# Designing a minibinder against sporulation protein YabP

The starting design is an 85-residue minibinder that lays a strand and a helix against the sporulation protein YabP from Bacillaceae. All structures and binding effects described here are computed predictions, not measurements.

Target sequence: MQFDANGYKNERDRERDHELKLVNRRRMELTGVKDVDSFDTEEFLLQTTLGYLVVRGENLHMKNLNVEEGLLTIQGKIEAFSYIDDHQGNKGKGFLSKIFK

Starting binder: SEEEEEEIEKEAKEYMEKIKKLKEEYDKIEGVSVSVEEDEDGLFSFRLRTPDDEVTVTVSKKRLRLMLRLMIFYYKLIKKALEEQ

Predicted starting complex, target first:
């Protein structure tokens, strides 16, 4: 039996679940948000426990953000959202590679 | 490490000074209520209340830059909305 720094045997610590709830394309409720990399009224770039997430729309703004709890609510007209899987070194070229060939 | 904690404290102080100055600009806007508070757990909360909306941003000390960026973002949105009235 092995112990980590806080006294538990643990081989797989899990970060918070990432959930996305879209309500009427006017409100997006997110869990598992690790950070907000960029934002403006047309685009948000978020770090989540499952990777980067791009949210696109019009008149977007954050209603509630609690980074320590990983909670984020975005309001506005939600047009699209996409996950990007090119942040790991062994993944190679992902989303951007498909666009640029 | 002590060096990492000192750097975080220095940056937090710098960002808090900017946040306080921006709050003073918010305070000049009628119909808008803004608070920036630190709770007992060391978390910082920006709360913005307008007649139509209420916004809450809660971050740790090391993310005060994000709070400032959000405050600037909302300040610009509010000023633009007032110009269109």
């Amino acid at each position: 039996m092995q112990f980590d720094a806080n006294g538990y045997k643990n081989e797989r610590d899990r970060e918070r679940d990432h959930e996305l709830k879209l309500v009427n394309r006017r409100r997006m409720e997110l869990t598992g948000v690790k950070d907000v990399d960029s934002f403006d009224t047309e685009e948000f770039l978020l770090q989540t426990t499952l990777g980067y997430l791009v949210v696109r729309g019009e008149n977007l703004h954050m209603k509630n953000l609690n980074v320590e709890e990983g909670l984020l609510t975005i309001q506005g007209k939600i047009e699209a959202f996409s996950y990007i899987d090119d942040h790991q070194g062994n993944k190679g070229k992902g989303f951007l590679s498909k666009i640029f060939k | 490490s002590e060096e990492e904690e000192e750097e975080i404290e220095k940056e937090a102080k710098e960002y808090m000074e900017k946040i306080k100055k921006l709050k003073e600009e918010y305070d000049k806007i009628e119909g808008v209520s803004v608070s920036v508070e630190e709770d007992e757990d060391g978390l910082f909360s920006f709360r913005l209340r307008t007649p139509d909306d209420e916004v809450t941003v809660t971050v740790s000390k090391k993310r005060l830059r994000l709070m400032l960026r959000l405050m600037i973002f909302y300040y610009k949105l509010i000023k633009k909305a007032l110009e269109e009235q």

The binder's third strand runs alongside a target strand, with T56 and T58 forming backbone hydrogen bonds to target K63, L65 and V67. Binder D53 and R63 make salt bridges with target K63 and D35, respectively. On the binder's second helix, L66, R69, L70, F73 and Y74 cover a patch that includes target V36, F39, H61 and M62.

Each step is compared with the baseline, the best design so far.

## Step 1: K10R, L43I and Y74S

Q: What happens with K10R in the first helix, L43I in the second strand and Y74S in the second helix?

A: Predicted binding is improved, and this becomes the baseline. Binder position 10 stays clear of the target, and I43 rests against target E68 as leucine did. Serine at 74 gives up tyrosine's contacts with target H61 and M62, including a backbone hydrogen bond. Elsewhere, binder S60 gains a hydrogen bond with target E68, while binder V57 eases away from target L65. Removing the ring may relieve crowding, but no single substitution can take the credit.

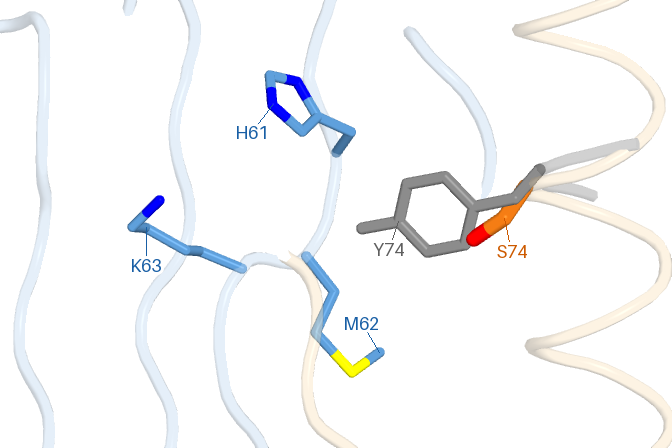
Y74S near target H61, M62 and K63, with the old side chain in gray, the new one in orange and target residues in blue. Only one of the repeated predictions is pictured each time, with dashes for its possible hydrogen bonds; the discussion ignores those that don't recur across predictions.

## Step 2: S74F

Q: How does the binder fare with phenylalanine at position 74?

A: Predicted affinity is much lower, so serine stays. The ring restores contact with target H61 and M62, but binder E54 and R69 lose their hydrogen bonds with target K63 and D37. Together with step 1, this suggests that a bulky ring here disturbs how the neighboring residues sit.

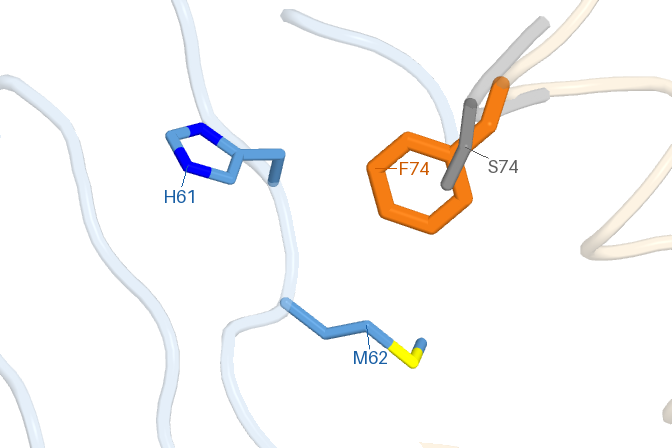
S74F beside target H61 and M62.

## Step 3: F73Y

Q: What does adding a hydroxyl to the ring of binder F73 do?

A: The variant comes out far behind in the prediction and is dropped. Phenylalanine nestles among target F39, D40, T41 and H61. Tyrosine loses the H61 contact and forms hydrogen bonds to the backbone of target D40, T41 and L60. These may not repay the cost of burying a polar group and repositioning the ring.

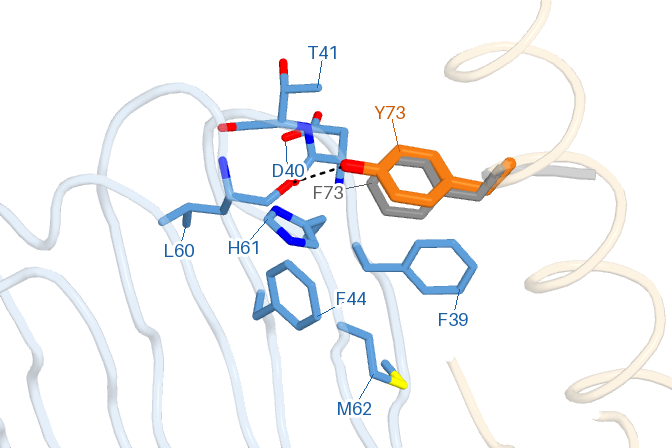
F73Y among target F39, D40, T41, L60 and H61.

## Step 4: V57P and L66F

Q: What follows from V57P in the third strand together with L66F in the second helix?

A: Predicted affinity decreases sharply, and neither is kept. The binder adopts a different pose. Position 57, which only grazed target M62 and L65, now meets target F100. Position 66 leaves target V36 and L65 for S38, E43, F44 and L45. Proline could distort the strand, or the larger ring could fit poorly where leucine sat.

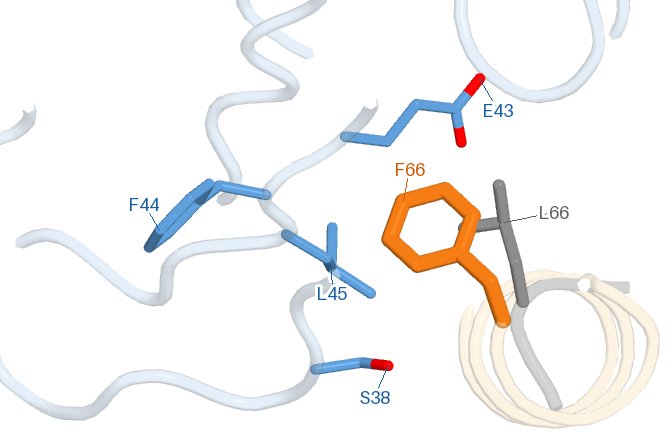
L66F with target S38, E43, F44 and L45, the old binder laid onto the new pose.

## Step 5: R63H

Q: What is the effect of histidine in place of the binder's loop residue R63?

A: Predicted affinity increases, and H63 joins the baseline. Histidine keeps arginine's contact with target V67 but loses the salt bridge to target D35. The contacts do not explain the gain, though they suggest that this salt bridge is dispensable.

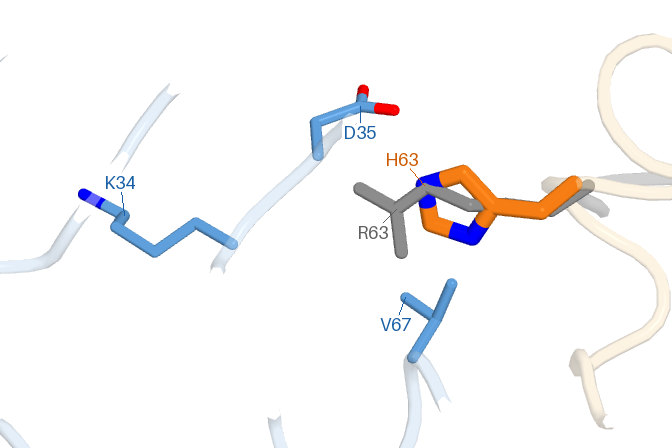
R63H near target K34, D35 and V67.

## Step 6: F73L

Q: How does leucine compare with phenylalanine at binder position 73?

A: Predicted binding is greatly reduced, so F73 remains. Leucine reaches target F39 but no longer D40, T41 or H61, and renewed contact between binder V57 and target L65 does not compensate. Hydrophobicity alone seems insufficient here, where the site appears to need a broad, flat ring.

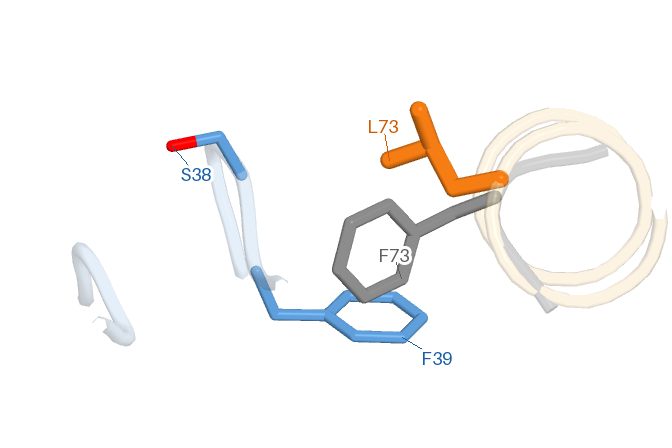
F73L near target S38 and F39, the old binder laid onto the new pose.

## Step 7: V57W, H63L and F73G

Q: What comes of combining V57W in the third strand, H63L in the loop and F73G in the second helix?

A: The combination is expected to reduce affinity severely and is discarded. No reliable pose emerges, so the new contacts are unknown. Glycine removes the ring from the site beside target F39, a plausible cause. Tryptophan near target L65 and leucine near target V67 could also contribute.

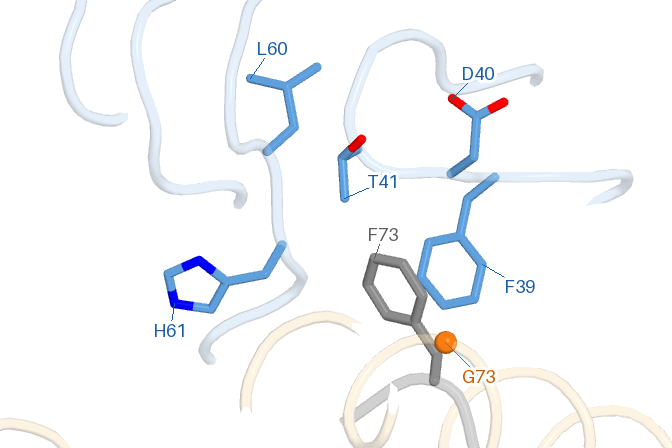
F73G at the site formed by target F39, D40, T41, L60 and H61.

## Step 8: E17K

Q: Does reversing the charge of E17, in the binder's first helix, matter?

A: Predicted binding is essentially unchanged, and the baseline keeps glutamate. Neither side chain makes lasting contact with the target, which probably explains the indifference.

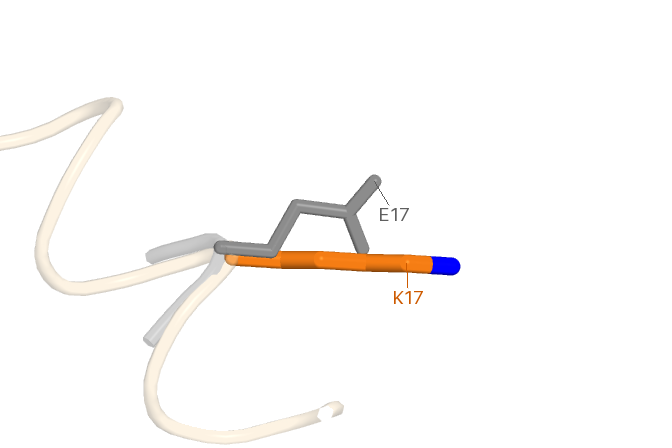
E17K, with no target residue close enough to be drawn.

## Step 9: D53E and V55A

Q: What do two modest substitutions in the third strand, D53E and V55A, bring?

A: Predicted affinity stays about level, and the baseline stands. Binder E53 keeps aspartate's hydrogen bond to target H61 but loses the salt bridge with target K63. Binder A55 still touches that lysine, as valine did. In this combination, neither the salt bridge nor valine's extra bulk looks essential.

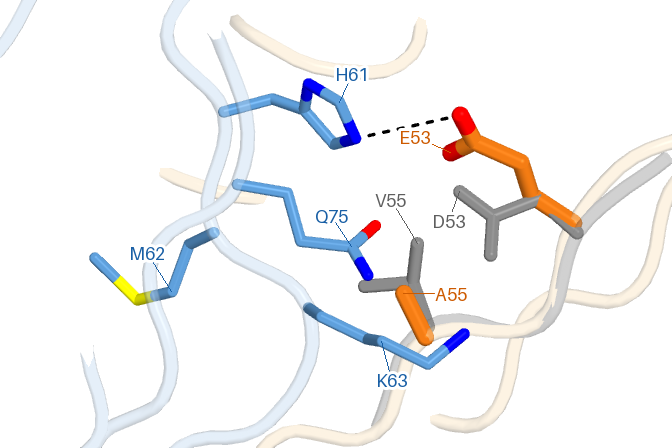
D53E and V55A near target H61, M62, K63 and Q75, the old binder laid onto the new pose.

## Step 10: I43M, R69F and L70P

Q: How does the design respond to I43M in the second strand with R69F and L70P in the second helix?

A: It falls far behind in the prediction and is set aside. The complex is too uncertain to assign contacts. In the baseline, binder I43 touches target E68, R69 lies against target F39, and L70 spans target F39 and M62. Proline is a natural suspect because it interrupts helical hydrogen bonding, but its effect is not isolated.

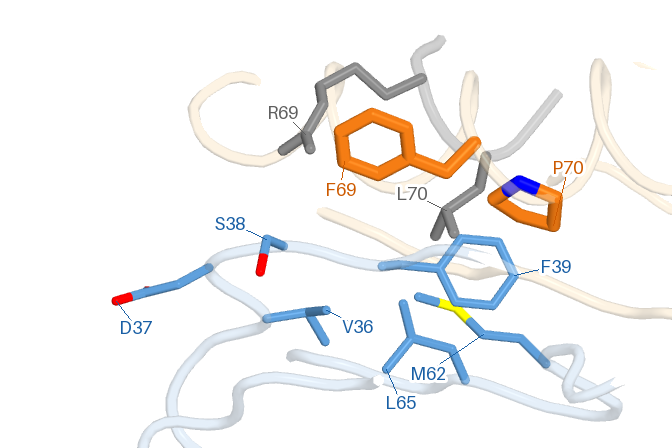
R69F and L70P near target V36, D37, S38, F39, M62 and L65.

## Step 11: E54D and R69K

Q: What happens when E54D in the third strand and R69K in the second helix change shape while preserving charge?

A: Predicted affinity is lower, and both are dropped. Binder D54 keeps the backbone hydrogen bond with target K63, K69 still touches target F39, and binder V57 gains contact with target L65. Arginine's flat guanidinium group might suit F39 better than lysine's tip, but the contacts reveal no clear cause.

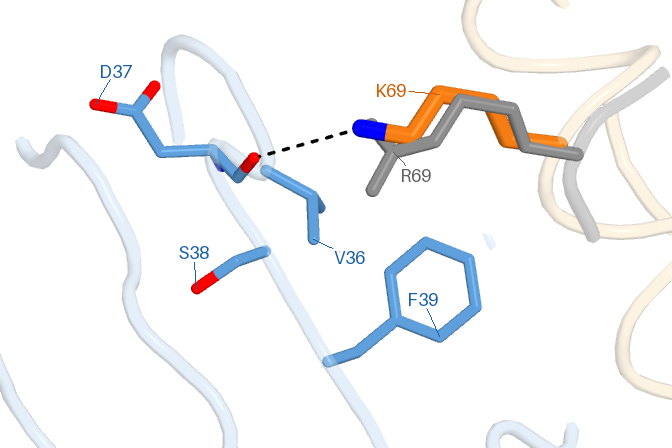
R69K beside target V36, D37, S38 and F39.

## Step 12: R69F and F73H

Q: What is the result of pairing R69F with F73H on the second helix?

A: Predicted binding is strongly reduced, leaving the baseline as it is. Binder F69 keeps contact with target F39. Binder H73, however, only brushes target H61 and loses F39, D40 and T41. The smaller, more polar ring seems a poor fit, although R69F may share responsibility.

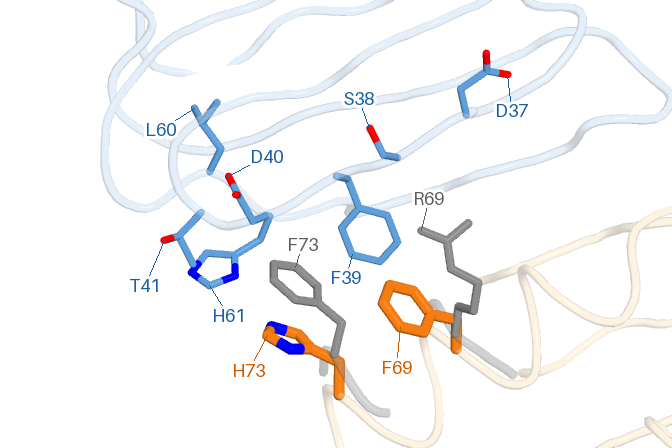
F73H and R69F near target F39, D40, T41 and H61.

## Step 13: T56V, L70F and F73D

Q: How does T56V in the third strand fare alongside L70F and F73D in the second helix?

A: Predicted affinity drops steeply, and none is retained. The binder has no dependable placement. Valine could in principle keep threonine's backbone bonds to target K63 and L65. Phenylalanine at 70 may crowd target F39 and M62, while aspartate at 73 would replace a nonpolar ring with a negative charge near target D40.

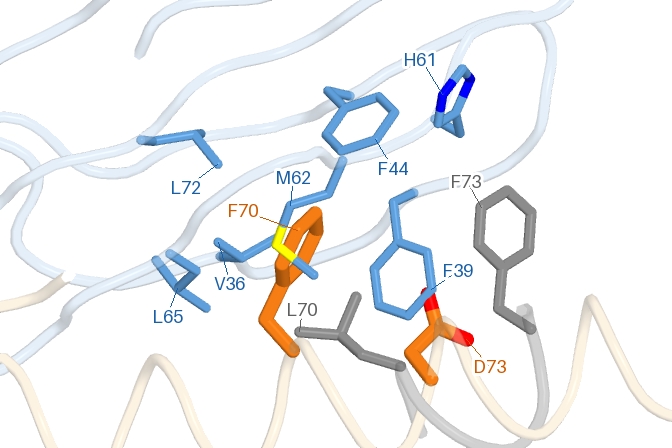
F73D and L70F near target F39, H61 and M62, the variant laid onto the earlier design's pose.

## Step 14: D53E, E54N and F73L

Q: What if the strand substitutions D53E and E54N accompany F73L?

A: The design comes out far behind in the prediction and is not kept. Without a trustworthy pose, it is unclear whether binder positions 53 and 54 still reach target H61 and K63. F73L alone caused a large predicted loss in step 6, so it may be enough to explain this one.

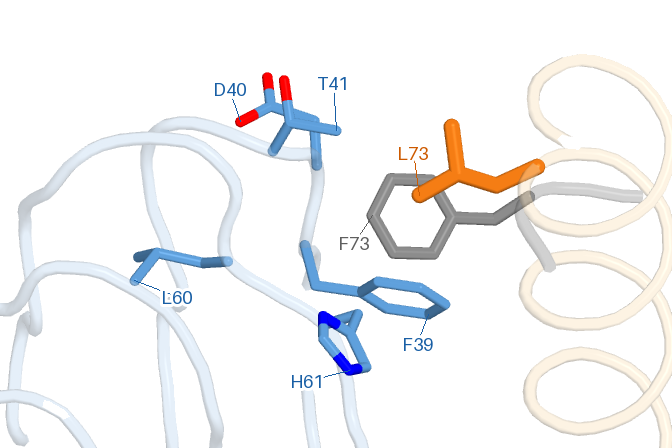
F73L with target F39, D40, T41, L60 and H61.

## Step 15: D53L and T58W

Q: What do two hydrophobic substitutions in the third strand, D53L and T58W, do?

A: The pair is expected to reduce affinity, so the baseline holds. Binder L53 touches target H61 but can make neither aspartate's hydrogen bond to it nor the salt bridge to target K63. Binder W58 preserves the backbone pairing and the contact with target N66. Binder E54, V59 and S60 lose interactions with target K63, V67 and E68, respectively, suggesting that the strand loosens at both ends.

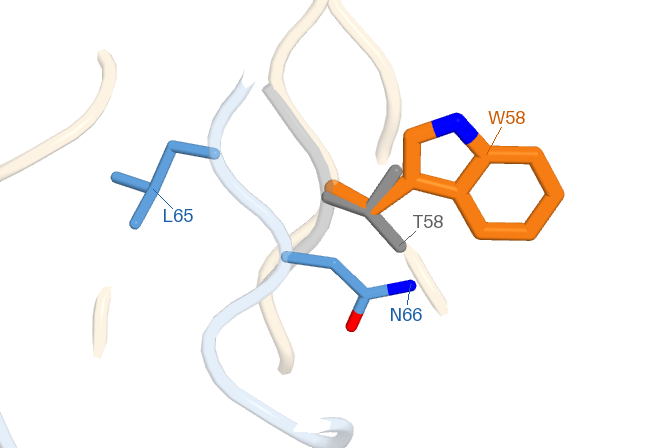
T58W beside target L65 and N66.

## Step 16: T58H, L66F and R69W

Q: What follows from placing rings in the third strand and second helix with T58H, L66F and R69W?

A: Predicted affinity is far lower, and all are discarded. No convincing complex is modelled. The original side chains lie against target N66, V36, L65 and F39, and rigid rings may overcrowd these surfaces. L66F also featured in the large predicted loss of step 4, but is never tested alone.

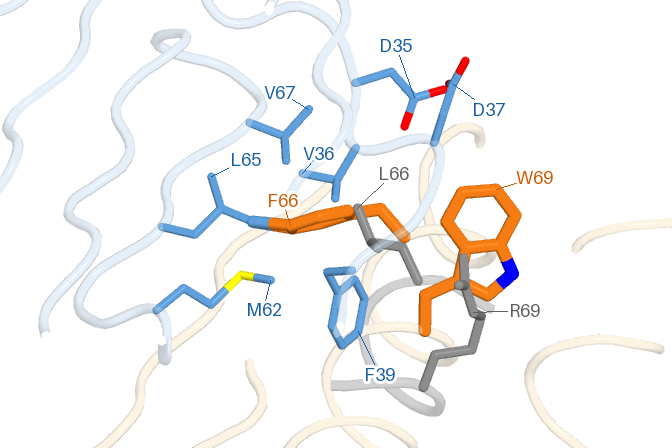
L66F and R69W near target V36, D37, F39 and L65.

## Step 17: S60G and L77Q

Q: How does the binder respond to S60G in the loop and L77Q in the second helix?

A: Predicted affinity is higher, and both enter the baseline. Binder G60 loses serine's side-chain hydrogen bond to target E68 but keeps the backbone one. Leucine at 77 skimmed target T41 and H61, whereas glutamine skims only T41. Binder H63 gains a hydrogen bond to target D35. Glycine may let the loop settle, and glutamine may suit the interface rim, but their contributions cannot be separated.

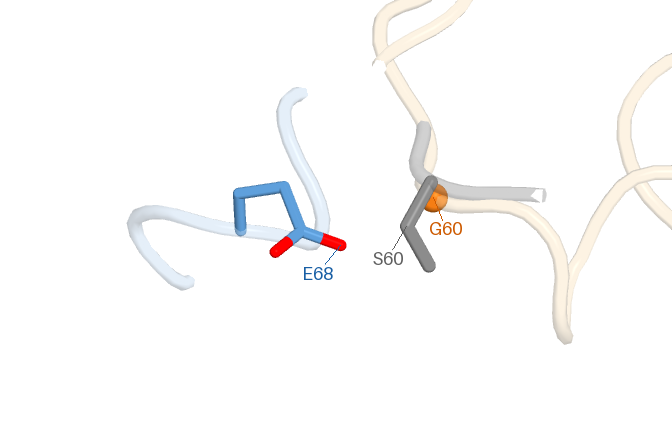
S60G next to target E68.

## What the predictions favor against YabP

The best design carries K10R, L43I, S60G, R63H, Y74S and L77Q. It comes out far ahead of the start in predicted binding, with a confidently modelled interface.

Final binder: SEEEEEEIEREAKEYMEKIKKLKEEYDKIEGVSVSVEEDEDGIFSFRLRTPDDEVTVTVGKKHLRLMLRLMIFSYKQIKKALEEQ

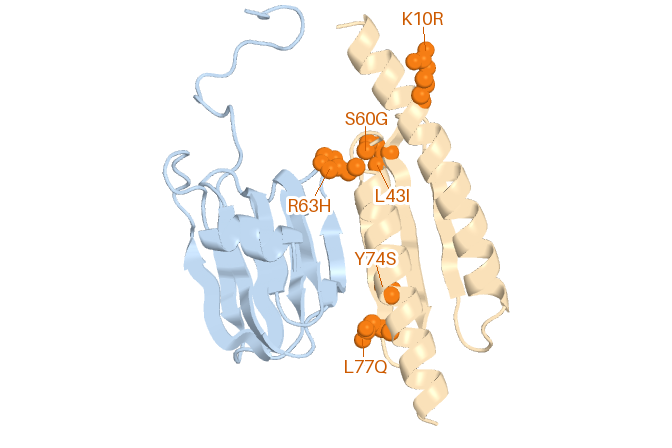
The final complex, with the target in pale blue, the binder in pale orange and side chains that differ from the start as orange spheres.

The predictions favor an intact strand pairing, with binder T56 and T58 bonded to the backbone of target K63, L65 and V67, flanked by backbone bonds from binder E54 and G60. An acidic residue at binder position 53 can hydrogen-bond to target H61. In the binder's loop, histidine at 63 is preferred to arginine beside target D35 and V67.

On the helix, the clearest preference is for phenylalanine at 73, against target F39, D40, T41 and H61. Tyrosine and leucine each cause a large predicted loss there. Binder L66, R69 and L70 complete the cover over target V36, F39, M62 and L65. They are worth keeping, though they were changed only in combinations. At binder position 74, small serine is strongly favored over phenylalanine.

The predictions argue against proline in the contacting strand or helix and against extra rings at binder positions 57, 58, 66, 69 and 70, with the caution that this evidence comes from combined substitutions. Across this surface, a good fit appears to count for more than added bulk or extra polar contacts.